The target was large ribosomal subunit protein bL17 from Ureaplasma parvum serovar 3.

Target sequence: MSYINKPGKTRAWRKMVSRQQVSDVISHGSIVTTKTKAKESQRHVDHLITLAKKNTLASRRAAAAILLGTNQHSADDLLRKLFNELGPKYANRAGGYTRVIKLGNRPGDNTEEAVLQLV

Starting antibody Fv, with each chain numbered sequentially: VH: QVQLVQSGAEVKKPGASVKVSCKGSGYSFKHYFIHWVRQAPGQRLEWIGEILGYGRYEKYNQKFKGRVTLTVDISASTAYMELSSLRSEDTAVYYCARPQFGRAFGIWGQGTLVTVSS VL: DVVMTQSPLSLPVTPGEPASISCRSSQSLVDSNGGSDLNWYLQKPGQSPQLLIYGVSLRASGVPDRFSGSGSGTDFTLKISRVEAEDVGVYYCMQDSEDPNTFGQGTKVEIK

Folding the sequences together gives this model.
Amino acid sequence: MSYINKPGKTRAWRKMVSRQQVSDVISHGSIVTTKTKAKESQRHVDHLITLAKKNTLASRRAAAAILLGTNQHSADDLLRKLFNELGPKYANRAGGYTRVIKLGNRPGDNTEEAVLQLV
Amino acid sequence: QVQLVQSGAEVKKPGASVKVSCKGSGYSFKHYFIHWVRQAPGQRLEWIGEILGYGRYEKYNQKFKGRVTLTVDISASTAYMELSSLRSEDTAVYYCARPQFGRAFGIWGQGTLVTVSS
Amino acid sequence: DVVMTQSPLSLPVTPGEPASISCRSSQSLVDSNGGSDLNWYLQKPGQSPQLLIYGVSLRASGVPDRFSGSGSGTDFTLKISRVEAEDVGVYYCMQDSEDPNTFGQGTKVEIK
Repeated sequence: MSYINKPGKTRAWRKMVSRQQVSDVISHGSIVTTKTKAKESQRHVDHLITLAKKNTLASRRAAAAILLGTNQHSADDLLRKLFNELGPKYANRAGGYTRVIKLGNRPGDNTEEAVLQLV
Repeated sequence: QVQLVQSGAEVKKPGASVKVSCKGSGYSFKHYFIHWVRQAPGQRLEWIGEILGYGRYEKYNQKFKGRVTLTVDISASTAYMELSSLRSEDTAVYYCARPQFGRAFGIWGQGTLVTVSS
Repeated sequence: DVVMTQSPLSLPVTPGEPASISCRSSQSLVDSNGGSDLNWYLQKPGQSPQLLIYGVSLRASGVPDRFSGSGSGTDFTLKISRVEAEDVGVYYCMQDSEDPNTFGQGTKVEIK
């Protein structure tokens, strides 16, 4: 079974991992992950918060298509949190809703890690 | 429910050290910072520092640099604050706190009274 | 360090009356993206601090709507529209825009 090298499957899997990372940030406010994943997810979290600030039916639907459930929150709970708490929190901010804190390389495989957190 | 439970009150002599624990439960400990804040009698709250529950990142208020060490035990979901070379002015209630929605401290431990007296 | 200055430091109030607490920072709390991280805490007698307001104006979960926050730049205000007996305690502002995080002196609200 050669599932690793299929082009569409690889992109779909990276999208699913990115969606989970983003959902975890909304749910927990911060996550520890690889620096590469943190930088990629940062753009998506910023996009979600921009959607929350617009707060239209279309923006809610767009956000719902991205969010996944986490251990602490259902996808619907996260959607409510995003639009009712985070949108208003960042209403007067013109971007930069997250930061990446570098943690250096993790022991064993030398992968660079980081914290991605809401500001 | 998200909780922070701290170790009990301590009485110490000047020059000693104290280590206060803060156990987190009901959430994914390693993904969150734990902040430490103290309050001397009749005084304002004072930020001591923060440590990531994953470890590998600590930040200290420069006022305490060299005397405070923050550590975590991930498997125990517990953060520790150790303050050395204690003086009478270190008598205070010491709190741990966790961020909620960004960096605001929405979850607080119950506080640990540290009394430094001869 | 950013100095946070509260006024008044003592605020005796009659139940049902409004209360207003001022908090000023020694420098602007507006970051390069226009955001400000100014929070308000209440420490009731014998208790840990509890979050009331975050992000200048947003109420934490379970905080009654009689509490409101406002302000920008260096000047911030917490208002209680109608003080109740359970609102007694010491109110602190805290800035989280610059290292280290710093608190105001506290405002003791008490029933007269």

All structures and binding outcomes described here were computed predictions, not measurements.

## Mutant 1

In a word, the prediction for heavy His31Leu with light Leu58Met was worse, so the starting design remained the template. Leucine kept the backbone hydrogen bond to target Ser30 and touched target His28, but lost histidine's packing against target Ile31 and Val32 and its hydrogen bond to the Val32 backbone. Light Met58 preserved the contacts with target Pro88 and Lys89, making the heavy substitution the likelier, though unproven, cause.

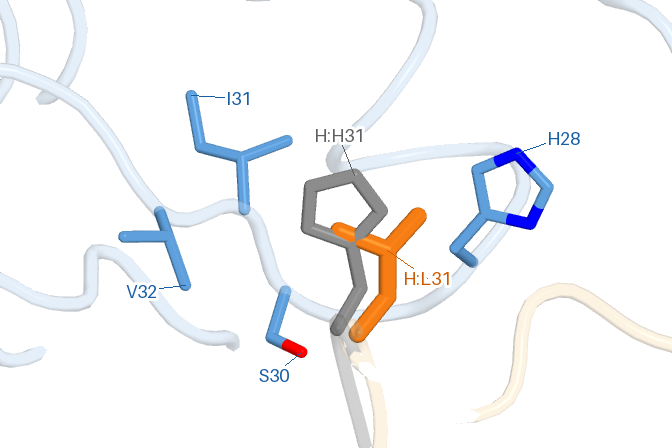
Heavy His31Leu beside target His28, Ser30, Ile31 and Val32, with the old side chain gray, the new one orange and target residues blue. In every panel, a dashed line is a polar contact in that particular model; the text follows the consensus of the predictions, so the two can differ.

## Mutant 2

The verdict on light Asn33Gly was that predicted binding held about steady, and the template was unchanged. Asparagine had rested against target Arg93 and Gly95 and made a backbone hydrogen bond with target Ala94. Glycine lost the packing but bonded to the Arg93 backbone instead, suggesting that the main chain mattered most here.

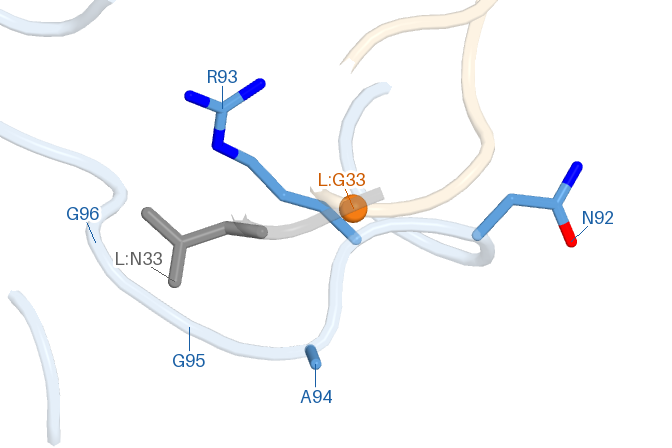
Light Asn33Gly beside target residues Asn92 to Gly96.

## Mutant 3

The mutant carrying heavy Tyr57Val and light Asp37Gln was dropped, as it was predicted to bind far worse. The tyrosine had lain against target Ile101, while the aspartate formed salt bridges with target Lys89 and Arg93, which neutral glutamine cannot do. Either loss could have mattered, but the complex could not be modelled reliably.

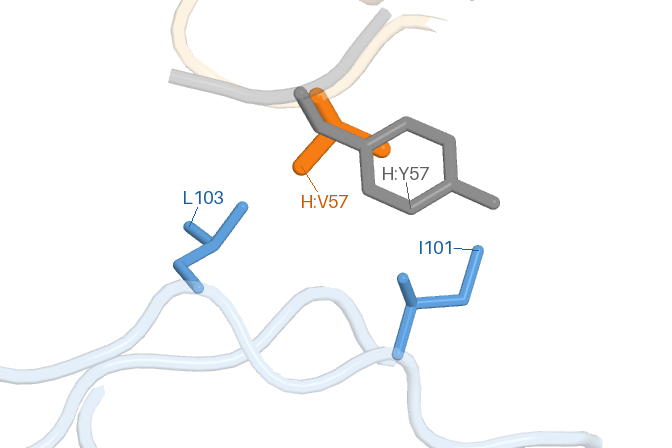
Heavy Tyr57Val with target Ile101 and Leu103.

## Mutant 4

Following light Leu58Tyr, the complex showed severely impaired binding in the prediction. Tyrosine retained leucine's packing against target Pro88 and Lys89 and added a hydrogen bond to the Pro88 backbone. Elsewhere, some contacts formed, but heavy Phe33 left target Ile101, and hydrogen bonds to target Ala94 and Asn105 disappeared. The bulky ring may have shifted the antibody's seating.

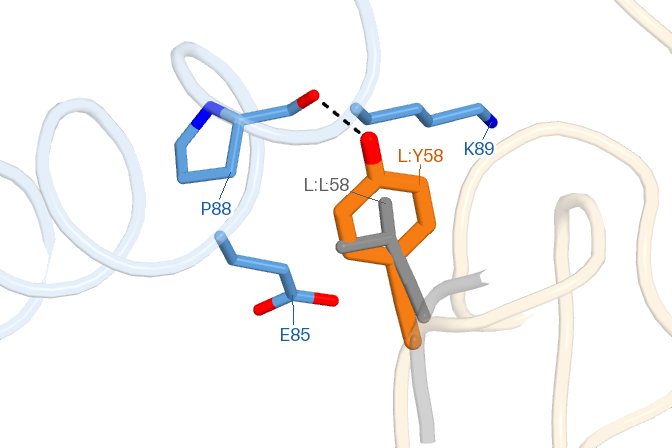
Light Leu58Tyr with target Glu85, Pro88 and Lys89.

## Mutant 5

The computed effect of heavy Leu52Tyr with light Leu58Met was best summed up as neutral, and neither was retained. Heavy Leu52 had touched target Val32, Leu103 and Val115. Tyrosine kept the Val115 contact and hydrogen-bonded to the Val32 backbone, while heavy His31 lost its own bond there, perhaps an even exchange. Light Met58 added packing against target Glu85.

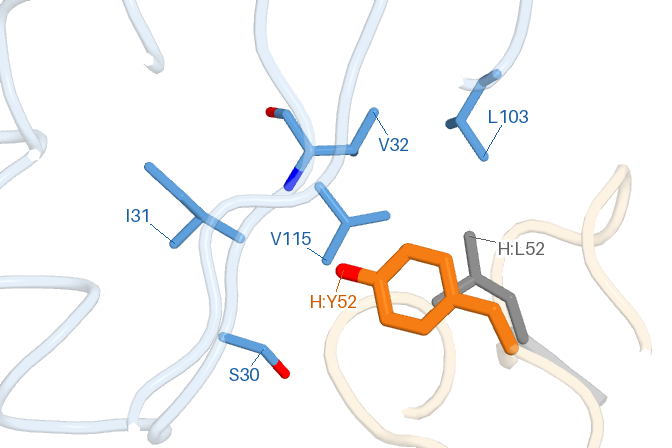
Heavy Leu52Tyr among target Ser30, Ile31, Val32, Leu103 and Val115.

## Mutant 6

For heavy Tyr54Lys with heavy Gly102Leu, the verdict was greatly worsened predicted binding, with no dependable pose. Heavy Tyr54 had packed against target Val32, Leu103 and Glu113 and hydrogen-bonded to the last. Heavy Gly102 had only grazed target Lys89, Leu118 and Val119. Removing the ring or crowding the glycine's position could each explain the result.

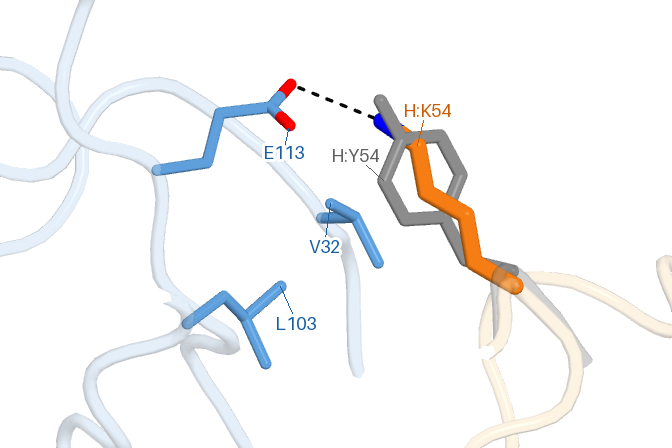
Heavy Tyr54Lys with target Val32, Leu103 and Glu113.

## Mutant 7

The mutant combining heavy Tyr32Leu and heavy Tyr57Leu was discarded, its expected binding being far poorer. Heavy Tyr32 had packed against target His28 and hydrogen-bonded to both its side chain and backbone, and heavy Tyr57 had met target Ile101. Leucine offers neither ring nor hydroxyl, but no trustworthy pose showed the consequences.

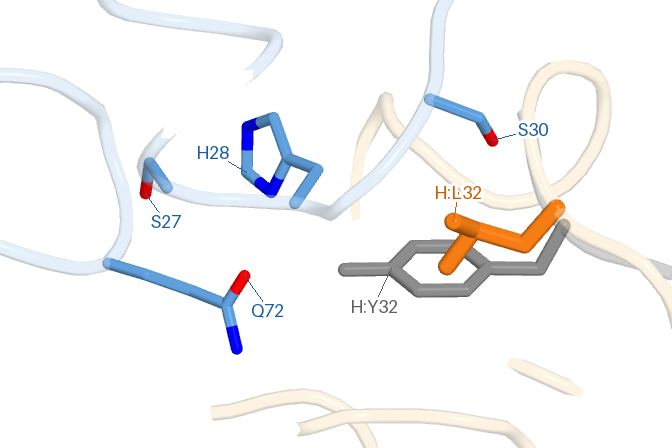
Heavy Tyr32Leu with target Ser27, His28, Ser30 and Gln72.

## Mutant 8

After heavy Phe101Tyr and light Asn33Tyr, the complex showed slightly improved predicted binding, and this mutant became the template. Heavy Tyr101 stayed against target Glu85 but lost phenylalanine's contact with target Lys81. Light Tyr33 kept asparagine's contacts and also reached target Gly96, as suits a flat ring over exposed glycine backbone. The pairing left their separate contributions unresolved.

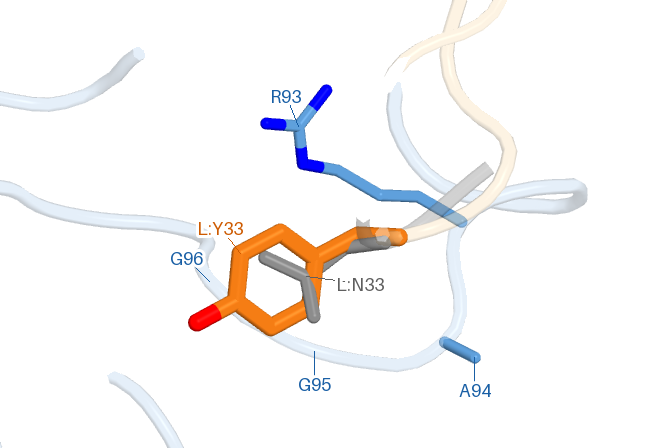
Light Asn33Tyr beside target Arg93, Ala94, Gly95 and Gly96.

## Mutant 9

One word described the prediction for heavy Leu52Tyr with light Leu58Val: better. Both entered the template. Tyrosine traded packing against target Leu103 for a hydrogen bond to the target Val32 backbone, while the smaller valine kept target Pro88 and released target Lys89. Heavy Ser28 and Tyr32 gained hydrogen bonds to target Gln72 and Ser27, respectively. The same tyrosine had been neutral alongside light Met58, which hinted that valine helped, although the templates also differed.

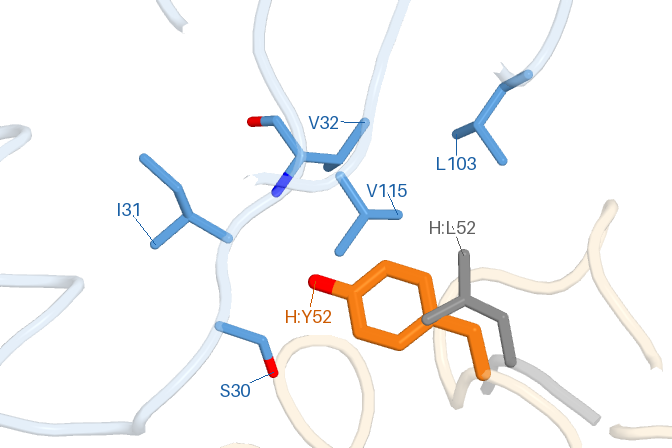
Heavy Leu52Tyr with target Ser30, Ile31, Val32, Leu103 and Val115.

## Mutant 10

The computed verdict on heavy Tyr54Phe with heavy Arg103Phe was sharply worsened binding. In the template, the tyrosine touched target Val32, and the arginine lay against target Gln117 and Val119, near the like-charged target Arg99. Any relief of repulsion was apparently outweighed, but without a reliable pose neither substitution could be singled out.

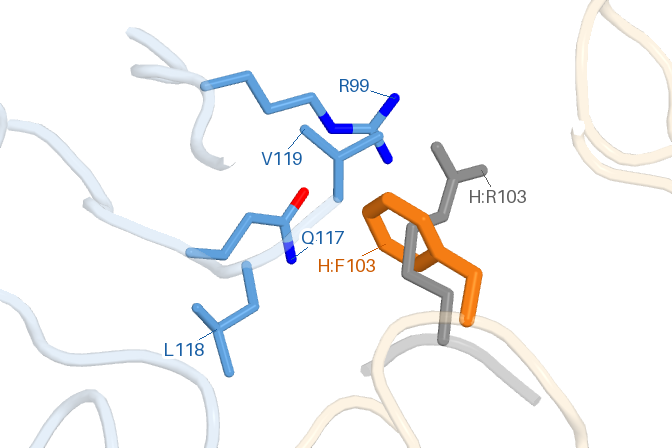
Heavy Arg103Phe with target Arg99, Gln117, Leu118 and Val119.

## Mutant 11

The light Tyr33Asn reversion brought no real gain or loss in predicted binding, so tyrosine stayed. Asparagine gave up packing against target Ala94 and Gly96 but preserved the backbone hydrogen bond with Ala94. This again implied a tolerant position, and suggested that heavy Tyr101 had supplied the small gain in mutant 8.

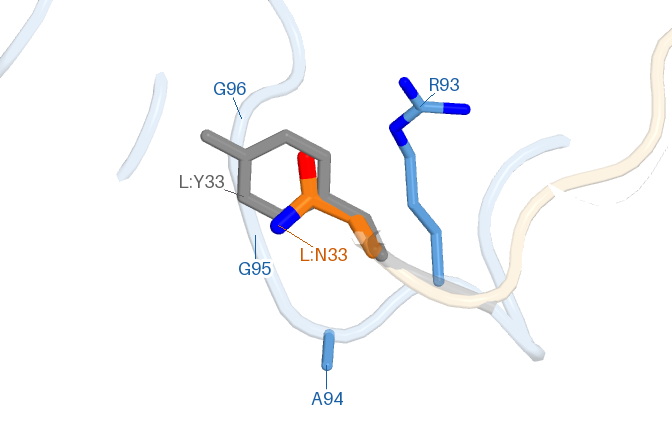
Light Tyr33Asn beside target residues Arg93 to Gly96.

## Mutant 12

Following heavy Tyr27Ser and light Gly34Ser, modelled binding was impaired. Heavy Tyr27 had merely brushed target Gln72, whereas serine hydrogen-bonded to target Asn71. Light residue 34 remained at the fringe of target Asn92. Despite some new contacts nearby, heavy Tyr32 lost its hydrogen bonds to target Ser27 and His28, so the cost may have come from rearranging that heavy-chain loop.

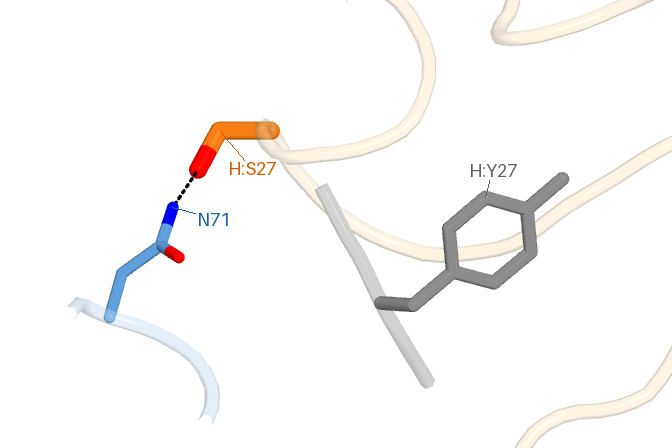
Heavy Tyr27Ser near target Asn71, with the old binder superimposed on the new pose.

## Mutant 13

Heavy Gly26Pro with heavy His31Trp was, in a word, neutral in the prediction, and was not carried forward. Proline lost glycine's marginal contact with target Gln72. Tryptophan preserved histidine's packing against target His28 and Ile31 and the backbone bond to target Ser30, and also reached target Asn71. Losses elsewhere, including the salt bridge from light Asp37 to target Lys89, may have offset this.

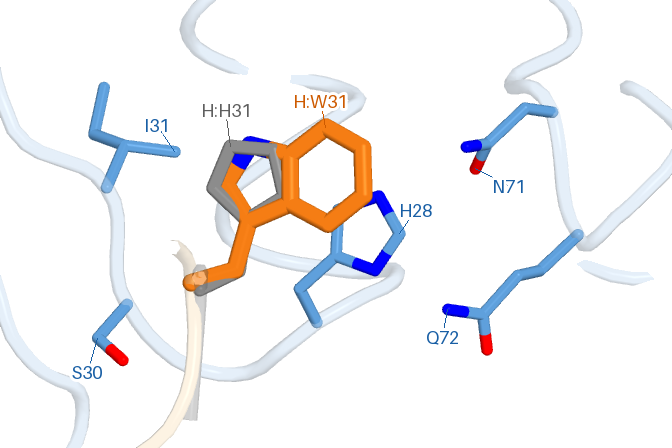
Heavy His31Trp with target His28, Ser30, Ile31, Asn71 and Gln72.

## Mutant 14

For heavy Ser28Trp with heavy His31Thr, the verdict was worsened predicted binding. Tryptophan replaced a backbone hydrogen bond to target Gln72 with packing against target His28 and Asn71. Threonine, like leucine earlier, kept the bond to target Ser30 but missed target Ile31. Histidine and tryptophan both reached that residue, suggesting a preference for a ring at heavy position 31, though no substitution there was tested alone.

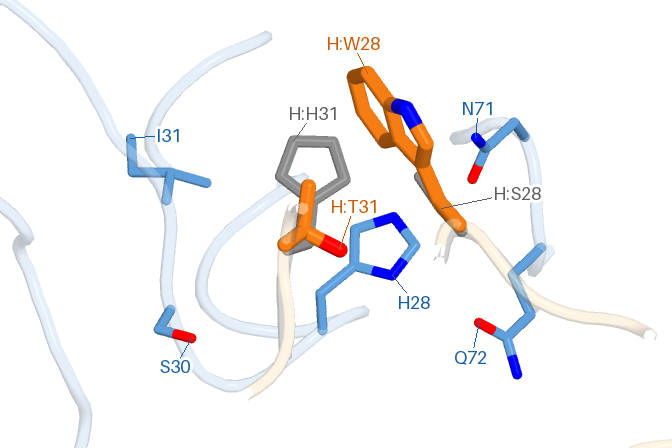
Heavy His31Thr and Ser28Trp with target His28, Ser30, Ile31, Asn71 and Gln72.

## Mutant 15

The mutant bearing heavy Tyr54Ile and heavy Tyr101His was set aside as a weaker predicted binder. Isoleucine still touched target Val32, and histidine added a hydrogen bond to the existing packing against target Glu85. These local contacts did not explain the decline, although contacts with target Ser27, Gln72 and Val115 were lost elsewhere.

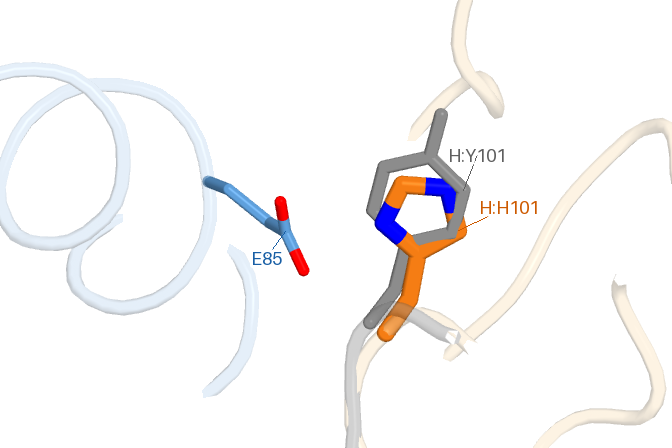
Heavy Tyr101His beside target Glu85.

## Mutant 16

After heavy Gln100His, the complex showed slightly improved computed binding, and the substitution joined the template. Glutamine had made no consistent contact, whereas histidine hydrogen-bonded to target Glu85, whose carboxylate is a good acceptor. That bond plausibly helped, as may new contacts from heavy Lys30 and His31 to target Val32, although hydrogen bonds to target Ser27, Gln72 and Leu103 were lost.

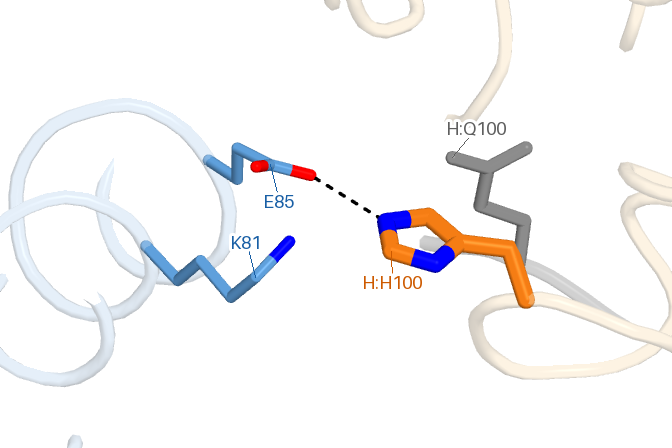
Heavy Gln100His with target Lys81 and Glu85.

## Mutant 17

Put briefly, the prediction for heavy Gly26Tyr with heavy Lys59Gln was far worse, and the template stood. Heavy residue 26 only skimmed target Gln72 before and after, and heavy residue 59 had no stable contact in either form. Heavy Lys30 and His31 lost their packing against target Val32, but other contacts formed, leaving the size of the decline unexplained.

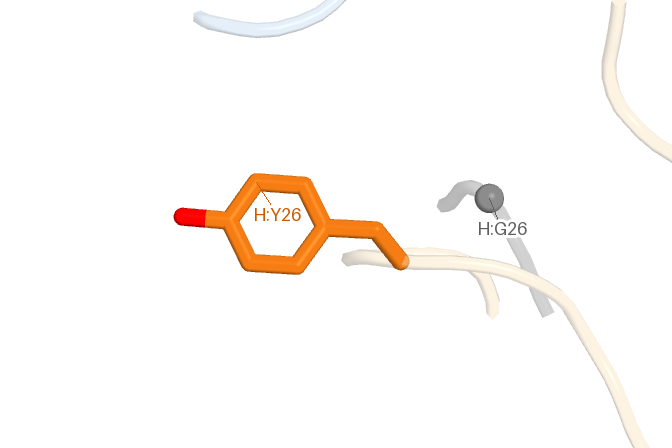
Heavy Gly26Tyr, with no target residue close enough to be drawn.

## The resulting design

Mutant 16 was the best overall and was predicted to bind far better than the start. It carried heavy Leu52Tyr, Gln100His and Phe101Tyr, together with light Asn33Tyr and Leu58Val.

Final sequence: VH: QVQLVQSGAEVKKPGASVKVSCKGSGYSFKHYFIHWVRQAPGQRLEWIGEIYGYGRYEKYNQKFKGRVTLTVDISASTAYMELSSLRSEDTAVYYCARPHYGRAFGIWGQGTLVTVSS VL: DVVMTQSPLSLPVTPGEPASISCRSSQSLVDSYGGSDLNWYLQKPGQSPQLLIYGVSVRASGVPDRFSGSGSGTDFTLKISRVEAEDVGVYYCMQDSEDPNTFGQGTKVEIK

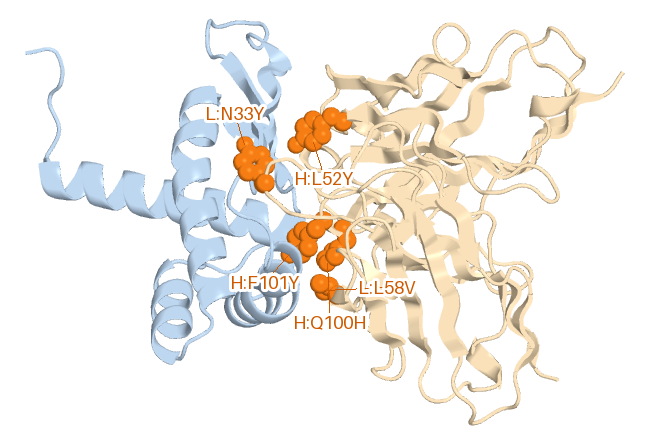
The whole final complex, with the target pale blue, the binder pale orange and side chains that differ from the start as orange spheres.

Around the target's strands, the predictions favored rings that could both pack and hydrogen-bond: heavy His31 and Tyr52 at target Ile31 and Val32, heavy Tyr32 at nearby target His28, and heavy Tyr54 at target Glu113. Heavy Arg56 paired with that same glutamate, and heavy Tyr57 covered target Ile101.

Along the target's helix and following loop, they favored polar rings at heavy positions 100 and 101 beside target Glu85, a compact side chain at light 58 against target Pro88, and aspartates at light 31 and 37 facing target Arg93 and Lys89. Light 33, which bonded through its backbone, tolerated glycine, asparagine or tyrosine.

The clearest thing to avoid was a bulky tyrosine at light 58. The predictions also disfavored every mutant that replaced heavy Tyr32, Tyr54 or Tyr57, neutralized light Asp37, or removed the ring at heavy 31, although all of that evidence came from paired substitutions.